Client: A glutamate on a helix of this Thermoanaerobacteraceae ferredoxin faces several loops of my antibody Fv. How do mutations affect the fit?
Target: MHIKVDISLCSNCRACLLACSMKNFETYNPKLSLMDIRETDSIYTDVVTCIQCKNAACIRVCPSNAIKRNNGVVKIDKEKCIGCGICTEYCPQGVVRLISKKAFKCELCEGNPACVQVCSTGAISYQP
Starting Fv: VH: EVQLQQSGAELVRPGASVKLSCTTSGFTFTRVIMHWVKQRPEQGLEWIGRLQVWNGDTKYDPKFQGKATITVDTSSNTAYLHLSSLTSEDTAVYYCDGRYLDSFERYWGPGTSVTVSS VL: DIVMTQSPSSLTVTTGEKVTMTCKSSQSFLDSSDYRVLVTWYQQKPGQSPKLLIYWGSDRASGVPDRFTGSGSGTDFTLSISGVQAEDLAVYYCQNEMAYQYTFGAGTKLELK

Structure prediction before any mutation:
Amino acid sequence: MHIKVDISLCSNCRACLLACSMKNFETYNPKLSLMDIRETDSIYTDVVTCIQCKNAACIRVCPSNAIKRNNGVVKIDKEKCIGCGICTEYCPQGVVRLISKKAFKCELCEGNPACVQVCSTGAISYQP
Amino acid sequence: EVQLQQSGAELVRPGASVKLSCTTSGFTFTRVIMHWVKQRPEQGLEWIGRLQVWNGDTKYDPKFQGKATITVDTSSNTAYLHLSSLTSEDTAVYYCDGRYLDSFERYWGPGTSVTVSS
Amino acid sequence: DIVMTQSPSSLTVTTGEKVTMTCKSSQSFLDSSDYRVLVTWYQQKPGQSPKLLIYWGSDRASGVPDRFTGSGSGTDFTLSISGVQAEDLAVYYCQNEMAYQYTFGAGTKLELK
């Protein structure tokens, strides 16, 4: 299970960032999005989020065992997370964030991704 | 092939500032974490700080707060270390050390010698 | 703050001997022995930049001979060299990677008789 992005279909509207931040943090702030836009000279080259890696480095490096795979989704237990930030340094997509001393990443919105729902072009899709 | 090239030796006077550069090739630079490390003559390694290129986030050792500033220029694949208010204690070799996000390998530059002399 | 204490400060050995050096951290975040320990070991030969030897406490970097072995748990970590060779003349540093405190130990200098 993961989010797939076809950048060739992207209209550059940034609605996915707003939807992600609203779903996960109850605010419309693209800087809090668990998706990241990659740009060169103000032109998008990709939109990335967690791909639910098979050999997830974030699980391997977590010293408090807070990061585990549940039903194919890599999830972070905020009660076990000690805020050390190591996982942010080893994510191959660079999409794990430390916010208020806790780690956050895309966890597929409980199987109902907000970013997919708002993408009018179909550039962002959910692969079960 | 990954390469890190560092700027040439600096001879500077006390109280001055210096800006050291570290130019990378063979990386996708926006996926790099760039560290800077100080080594005084015949002494050990001291971590200065690091910058995550993709988001600009920095962390510094408290000893270098106000002394060191790390910046990047993504158009030239170059990281910089700015050192201010130089004293004789700043005489050292300064290394850049790059790590690619999904790699556990670290790639070190050859070091830049800075000599602070009155 | 995390302090990394290395011992001994220097070693003098003959080729073929086994060498062990230690690194002790001032803190541990680990409650279980099955967690990965994020201690990194470097080799610095005279006049050269540091070279990565061991990451995650025990994993050898690419091209590192299998005579180099990292181990440890909790706050205590070791680097061992089985059958020391002439090219192993260097200073060895450990480094912490926890909590954005990338602190180095003071180093262990390896000399050959």
């Amino acid at each position: 299970m993961h989010i797939k992005v076809d950048i060739s279909l992207c209209s550059n509207c940034r609605a996915c960032l707003l939807a992600c931040s609203m779903k996960n943090f109850e605010t419309y702030n693209p800087k809090l999005s668990l998706m990241d836009i990659r740009e060169t000279d103000s032109i998008y080259t990709d939109v990335v989020t967690c791909i639910q890696c098979k050999n997830a480095a974030c699980i391997r490096v977590c010293p408090s065992n807070a990061i585990k795979r549940n039903n194919g989704v890599v999830k972070i237990d905020k009660e076990k997370c000690i805020g050390c930030g190591i996982c942010t340094e080893y994510c191959p997509q660079g999409v794990v964030r430390l916010i208020s001393k806790k780690a956050f990443k895309c966890e597929l919105c409980e199987g109902n991704p907000a970013c997919v729902q708002v993408c009018s072009t179909g550039a962002i899709s959910y692969q079960p | 092939e990954v390469q890190l090239q560092q700027s040439g030796a600096e001879l500077v006077r006390p109280g001055a500032s210096v800006k050291l550069s570290c130019t990378t090739s063979g990386f996708t630079f926006t996926r790099v974490i760039m560290h800077w490390v100080k080594q005084r003559p015949e002494q050990g390694l001291e971590w200065i700080g690091r910058l995550q290129v993709w988001n600009g986030d920095t962390k510094y050792d408290p000893k270098f707060q106000g002394k060191a500033t790390i910046t990047v220029d993504t158009s030239s694949n170059t990281a910089y270390l700015h050192l201010s208010s130089l004293t004789s204690e700043d005489t050292a070799v300064y290394y850049c050390d790059g790590r690619y996000l999904d790699s556990f390998e670290r790639y070190w530059g050859p070091g830049t010698s800075v000599t602070v002399s009155s | 703050d995390i302090v990394m204490t290395q011992s001994p400060s220097s070693l003098t050995v003959t080729t073929g001997e086994k060498v062990t050096m230690t690194c002790k951290s001032s803190q541990s975040f680990l409650d279980s022995s099955d967690y990965r320990v994020l201690v990194t070991w470097y080799q610095q030969k005279p006049g050269q930049s540091p070279k990565l030897l061991i990451y995650w406490g025990s994993d050898r970097a690419s091209g590192v001979p299998d005579r180099f072995t990292g181990s440890g748990s909790g706050t205590d970590f070791t680097l061992s060299i089985s059958g020391v060779q002439a090219e192993d003349l260097a200073v060895y540093y450990c480094q912490n990677e926890m909590a954005y405190q990338y602190t180095f130990g003071a180093g262990t200098k390896l000399e050959l008789k």

Consultant: That is target Glu89, next to Tyr90. Every structure and outcome here is computed, with no experiment behind it. Numbering runs sequentially along each chain. Residues marked VH or VL are the binder's, and all others are the target's.

Client: Where does a design with VH Leu101 to Phe and VL Leu30 to Val land relative to the parent sequence?

Consultant: Below it, by prediction. VH Leu101 rests against Cys91 and Pro92, and VL Leu30 against Pro63. The mutant has no reliable placement, so crowding by the ring or lost reach from the shorter valine are only possibilities.

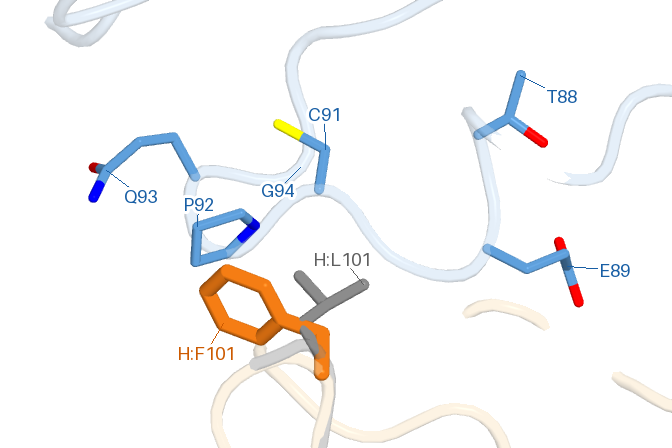
VH Leu101 to Phe, overlaid on the parent pose near Cys91 and Pro92, with the old side chain gray, the new orange and target residues blue. The close-ups each come from a single predicted structure, whose polar contacts are dashed; the description keeps to bonds found in a majority of the models.

Client: Which way do VH Ile33 to Asn and VL Tyr35 to Trp shift affinity?

Consultant: Downward; affinity likely drops. VH Ile33 lies against Glu89, while VL Tyr35 covers the Pro63–Asn65 loop and hydrogen-bonds to the Ser64 backbone. One mutation trades a nonpolar group for an amide, the other a hydroxyl for bulk. The resulting pose is too uncertain to separate them.

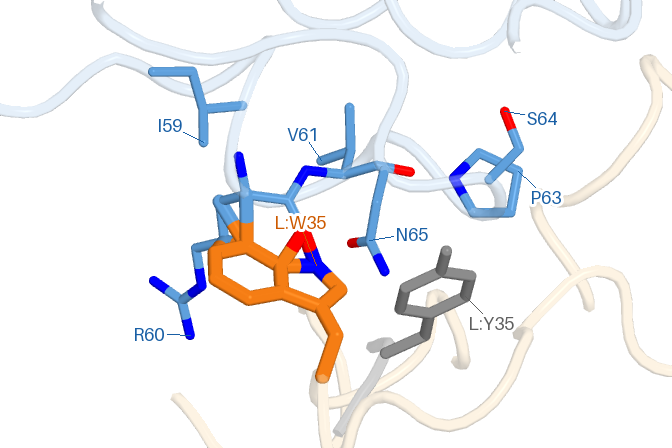
VL Tyr35 to Trp beside Pro63, Ser64 and Asn65.

Client: Would VH Phe104 to Pro outcompete the parent sequence?

Consultant: Yes, plausibly by a wide margin, and this design becomes the parent sequence. The phenylalanine in CDR-H3 leans on Tyr90. Proline only grazes it, but VL Trp56 gains a hydrogen bond to that tyrosine. Removing the large ring may let Tyr90 settle better, or proline may stiffen the loop usefully.

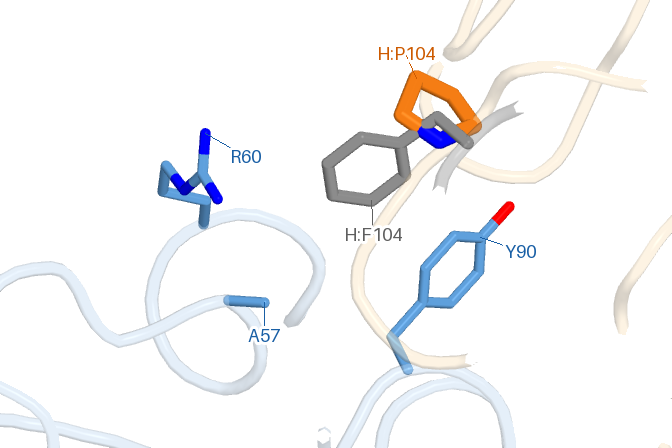
VH Phe104 to Pro near Tyr90, Ala57 and Arg60.

Client: Is VL Arg36 to Ile likely to make the binder stickier?

Consultant: No, likely far less sticky, with no dependable pose. This CDR-L1 arginine has no consistent target contact in the parent sequence, so the contacts don't explain the loss.

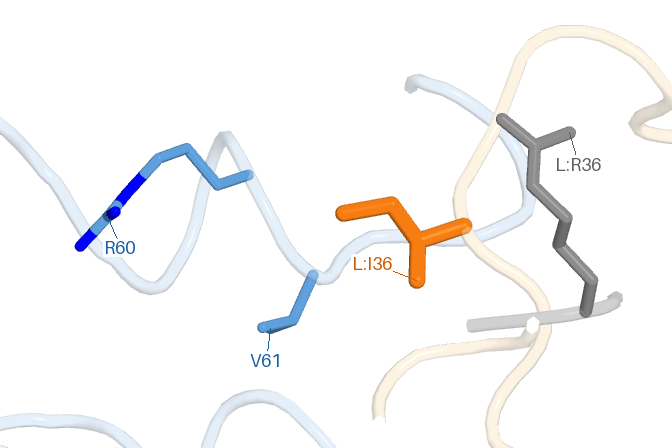
VL Arg36 to Ile, overlaid on the parent pose near Arg60 and Val61.

Client: Any binding penalty from VL Ser33 to Asp with VL Val37 to Pro?

Consultant: Yes, a predicted penalty. VL Ser33 hydrogen-bonds to the Pro63 backbone, whereas aspartate holds no contact, and neither residue at VL 37 engages the target. The binder shifts, gaining some packing elsewhere but losing contacts with Ile82 and Cys84 and the VL Trp56 bond to Tyr90. A missing donor or a proline-reshaped loop could be responsible.

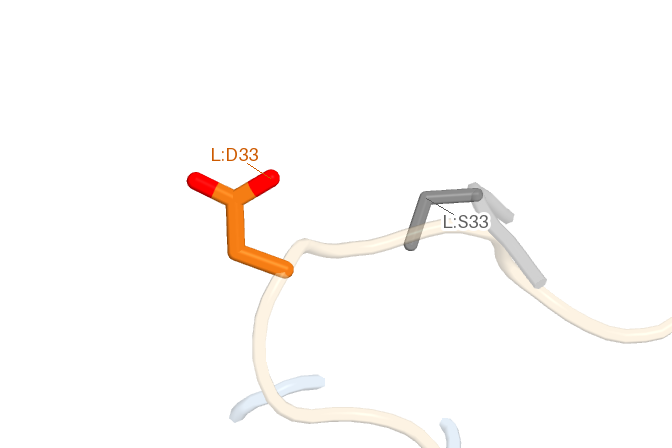
VL Ser33 to Asp, with the old binder overlaid on the new pose and no target residue close enough to draw.

Client: Where does VH Arg31 to Asp with VH Asp102 to Tyr land?

Consultant: Below the parent sequence, as modelled. VH Arg31 only brushes Pro92 and Gln93, and its replacement loses even that. VH Asp102 sits against Pro92, while the tyrosine reaches Asn55 and Ala57. The pose moves, and VH Arg99 loses its hold on the Glu89 backbone and Tyr90, which the new contacts apparently don't repay.

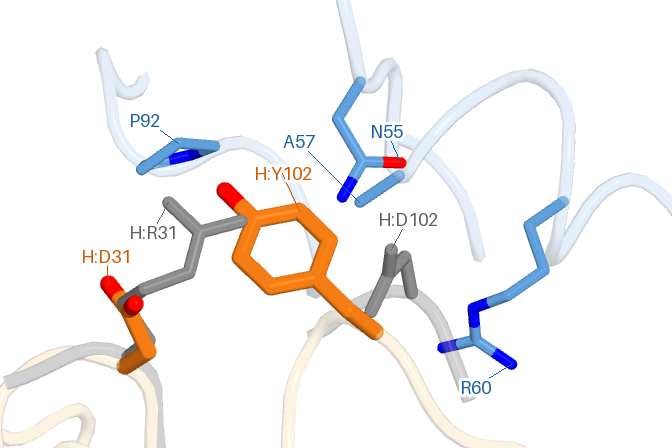
VH Asp102 to Tyr and VH Arg31 to Asp with Asn55, Ala57 and Pro92, the old binder overlaid on the new pose.

Client: In which direction does VH Arg50 to Pro move affinity?

Consultant: Downward; affinity likely drops sharply. This CDR-H2 arginine forms a salt bridge with Glu89, and without it no convincing pose emerges. The charge pair probably anchors the interface, though proline could also distort the binder's backbone.

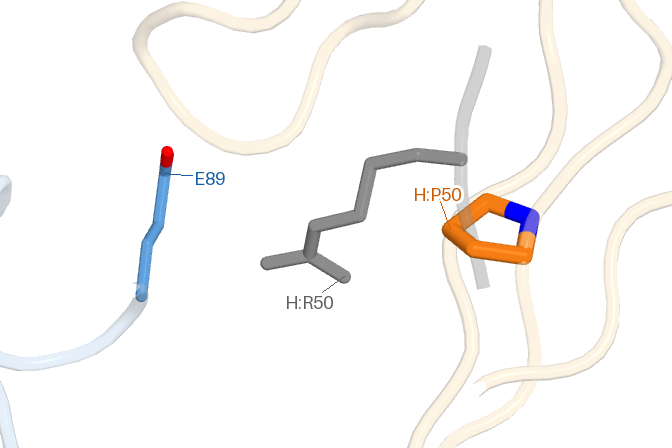
VH Arg50 to Pro opposite Glu89.

Client: Would VH Leu101 to Ser with VL Glu97 to Arg outcompete the parent sequence?

Consultant: Plausibly not; they look evenly matched, and the parent sequence stays. Serine only skims Glu89 through Pro92, where leucine presses on Cys91 and Pro92. The arginine gives up the glutamate's hydrogen bond to Tyr90 and lies against Ile86, while some VL packing on Ile82, Gly85 and Ile86 disappears. Neither original side chain seems indispensable, although the mutations might offset each other.

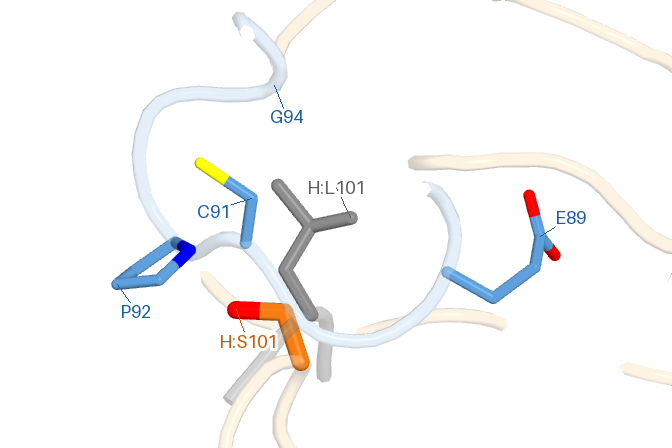
VH Leu101 to Ser beside Glu89, Cys91 and Pro92.

Client: Are VH Asp102 to Arg and VH Ser103 to Gly likely to make it stickier?

Consultant: No, likely less sticky. The arginine keeps none of the aspartate's contact with Pro92, and glycine, like serine, only brushes Tyr90. A long side chain may fit poorly at VH 102, or the glycine may loosen CDR-H3.

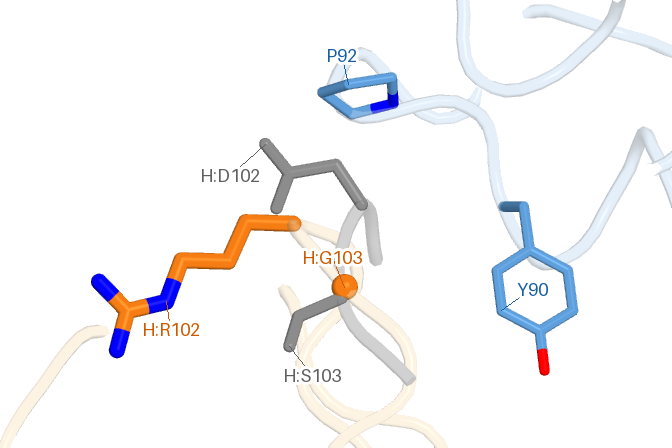
VH Asp102 to Arg and VH Ser103 to Gly near Tyr90 and Pro92.

Client: Any penalty from VH Trp54 to Tyr with VL Asp31 to Glu?

Consultant: None; it's a predicted bonus, and both mutations join the parent sequence. Tyrosine keeps tryptophan's packing on Arg38 and Gly94 and adds a hydrogen bond to the Gly94 backbone, a natural job for its hydroxyl. Neither acid at VL 31 holds a target contact, though VL Leu30 now meets Ile82. The new bond is a plausible cause, but the pairing leaves credit open.

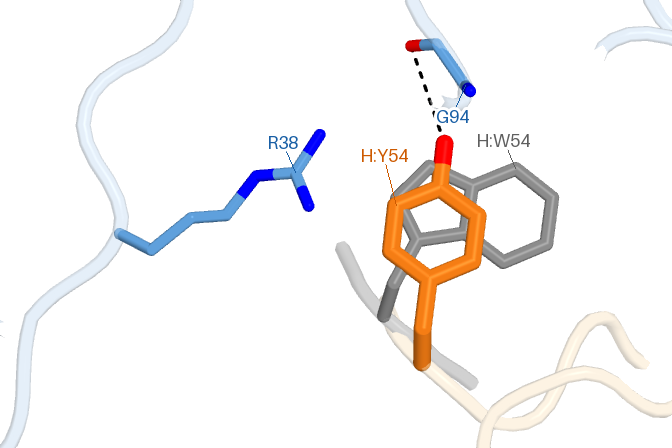
VH Trp54 to Tyr beside Arg38 and Gly94.

Client: Where does VL Tyr100 to Thr with VL Tyr102 to Leu land?

Consultant: Below the parent sequence, in the prediction. In CDR-L3, VL Tyr100 lies across Gly85, Glu89 and Leu98 and hydrogen-bonds to Thr88, while VL Tyr102 bonds to Glu89. Both smaller replacements lose contact, and the VL Ala99 backbone bond to Cys84 goes too. A new salt bridge from VH Lys59 to Glu89 seems insufficient compensation.

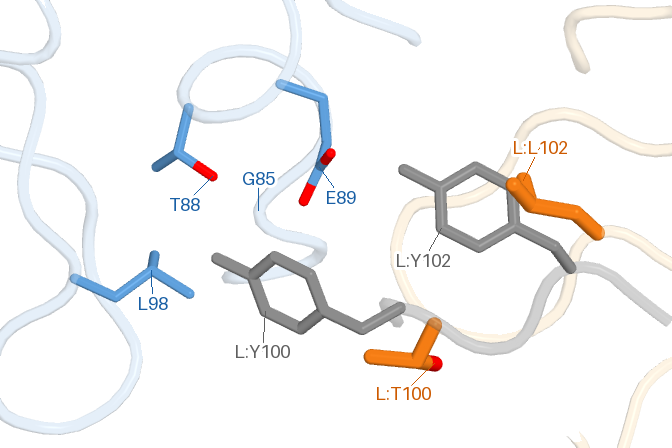
VL Tyr100 to Thr and VL Tyr102 to Leu near Gly85, Thr88, Glu89 and Leu98.

Client: Which way do VH Gln52 to Lys and VH Asp102 to Gly shift affinity?

Consultant: Upward; affinity likely rises, and both carry forward. Glutamine hydrogen-bonds to Glu89, whereas lysine forms a salt bridge with it and also bonds to the Thr88 backbone. Glycine swaps packing on Pro92 for a backbone-to-backbone bond with Tyr90, perhaps approaching more closely than tyrosine or arginine can. Elsewhere, the VL Asp34 backbone bonds to Asn65, VL Trp56 loses its Tyr90 bond, and VL Arg36 nears the like-charged Arg60. Either mutation could supply the gain.

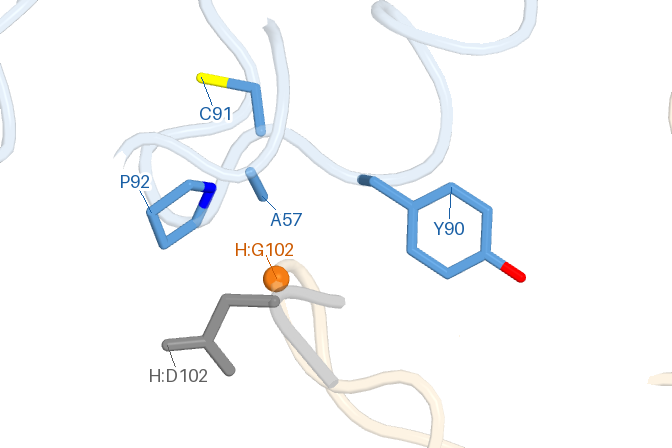
VH Asp102 to Gly beside Tyr90, Cys91 and Pro92.

Client: Would VL Glu97 to Trp outcompete the parent sequence?

Consultant: No, plausibly it would lose heavily. Glutamate both touches Tyr90 and hydrogen-bonds to it, while tryptophan only touches. VH Tyr54 also loses its Gly94 bond, and VH Leu101 leaves Pro92. Since the design with arginine here holds level without the Tyr90 bond, the rigid ring's bulk is the likelier problem.

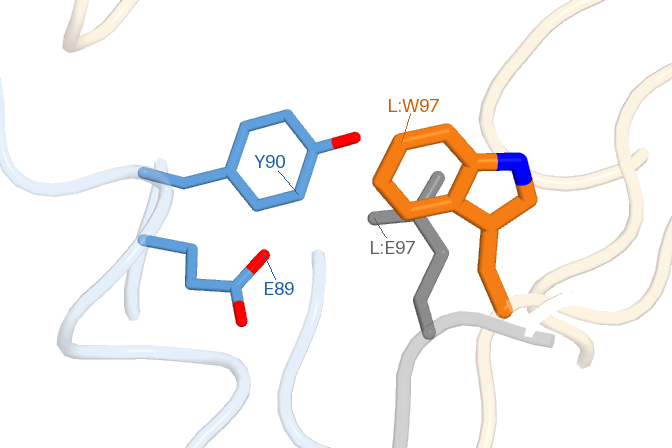
VL Glu97 to Trp beside Tyr90 and Glu89.

Client: Is VL Asp34 to Trp likely to make it stickier?

Consultant: No, likely less sticky. The aspartate's backbone bond to Asn65 vanishes, and tryptophan merely grazes Pro63 and Ser64. Because that bond uses the main chain, the large ring may be changing how CDR-L1 sits.

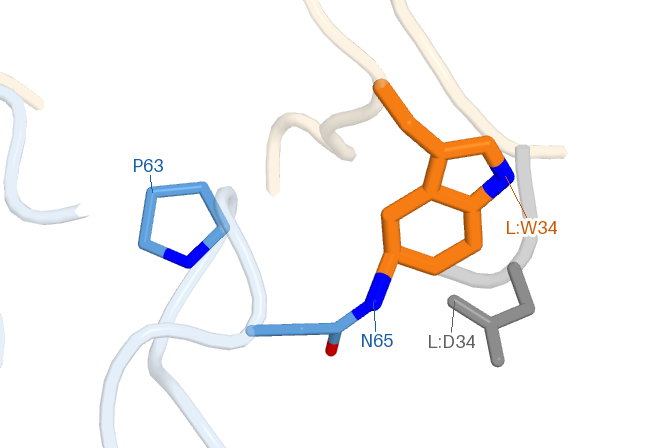
VL Asp34 to Trp near Pro63 and Asn65, with the old binder overlaid on the new pose.

Client: Any penalty from VH Lys52 to Pro with VL Tyr35 to Ile?

Consultant: Yes, a penalty is expected. Proline loses both lysine bonds, to Thr88 and Glu89, and nearby VH Tyr54 lets go of Arg38 and its Gly94 bond, although VH Arg99 gains a salt bridge to Glu89. Isoleucine keeps tyrosine's packing on Pro63 and Ser64 and reaches Ile82, which VL Phe29 leaves. That points toward CDR-H2 without isolating it.

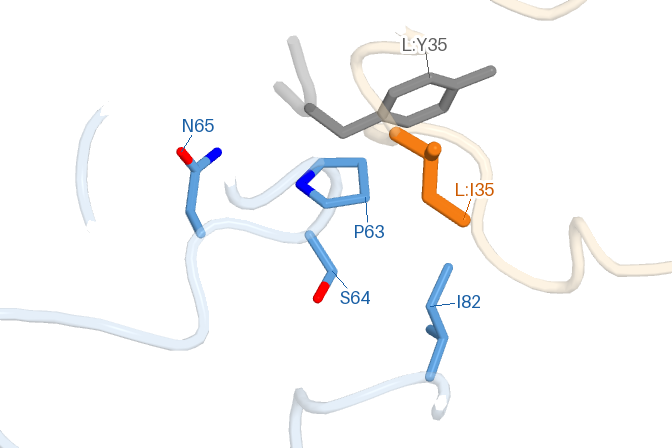
VL Tyr35 to Ile beside Pro63, Ser64 and Ile82.

Client: Where does VH Lys52 to Ile with VL Tyr100 to Phe land?

Consultant: Far below the parent sequence, by prediction, and without a trustworthy pose. Isoleucine cannot make lysine's bonds to Glu89 and the Thr88 backbone, and phenylalanine lacks the hydroxyl for tyrosine's bond to Thr88. Removing two polar partners from one helix may explain it, but their shares are unknown.

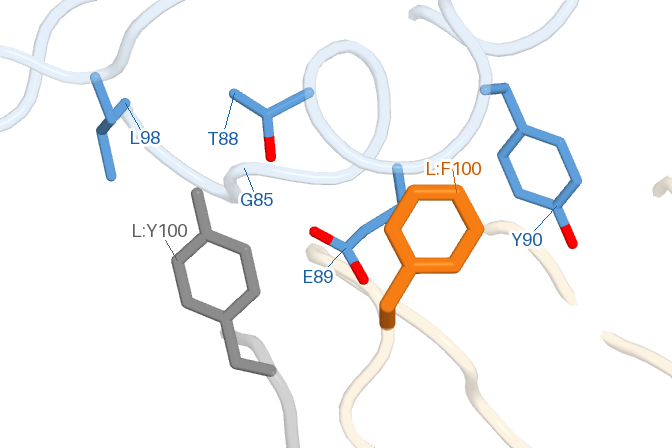
VL Tyr100 to Phe, overlaid on the parent pose near Thr88, Glu89 and Leu98.

Client: Which design is best overall?

Consultant: The one carrying VH Gln52 to Lys, VH Trp54 to Tyr, VH Asp102 to Gly, VH Phe104 to Pro and VL Asp31 to Glu. Its interface is confidently modelled, and its predicted binding is far better than the starting design's.
Its sequence: VH: EVQLQQSGAELVRPGASVKLSCTTSGFTFTRVIMHWVKQRPEQGLEWIGRLKVYNGDTKYDPKFQGKATITVDTSSNTAYLHLSSLTSEDTAVYYCDGRYLGSPERYWGPGTSVTVSS VL: DIVMTQSPSSLTVTTGEKVTMTCKSSQSFLESSDYRVLVTWYQQKPGQSPKLLIYWGSDRASGVPDRFTGSGSGTDFTLSISGVQAEDLAVYYCQNEMAYQYTFGAGTKLELK

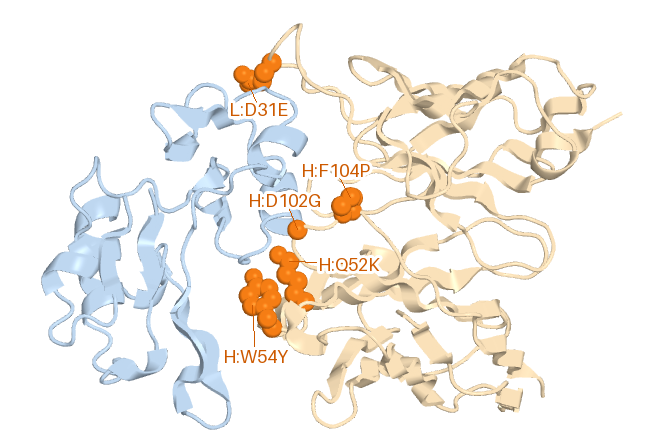
The whole final complex, target pale blue and binder pale orange, with side chains that differ from the start as orange spheres.

Client: What does this target want from a binder?

Consultant: The predictions favor positive charges and hydrogen-bond donors around Thr88 and Glu89: VH Arg50, VH Lys52, VL Tyr100 and VL Tyr102, with VH Arg99 bonding to the Glu89 backbone. Near Tyr90 they favor compact residues, VH Gly102 and VH Pro104, along with polar VL Glu97. VH Tyr54 suits Arg38 and Gly94, while VL Tyr35 and VL Leu38 supply packing around Pro63. They also favor keeping VL Arg36, which in the best design bonds to the backbone at Ile59, Arg60 and Pro63 despite the nearby like charge.

They disfavor tryptophan at VL 34 or VL 97, and designs that put large side chains at VH 102, place proline at VH 50 or VH 52, or strip polar partners from Thr88 and Glu89. Advice drawn from paired mutations is the least certain.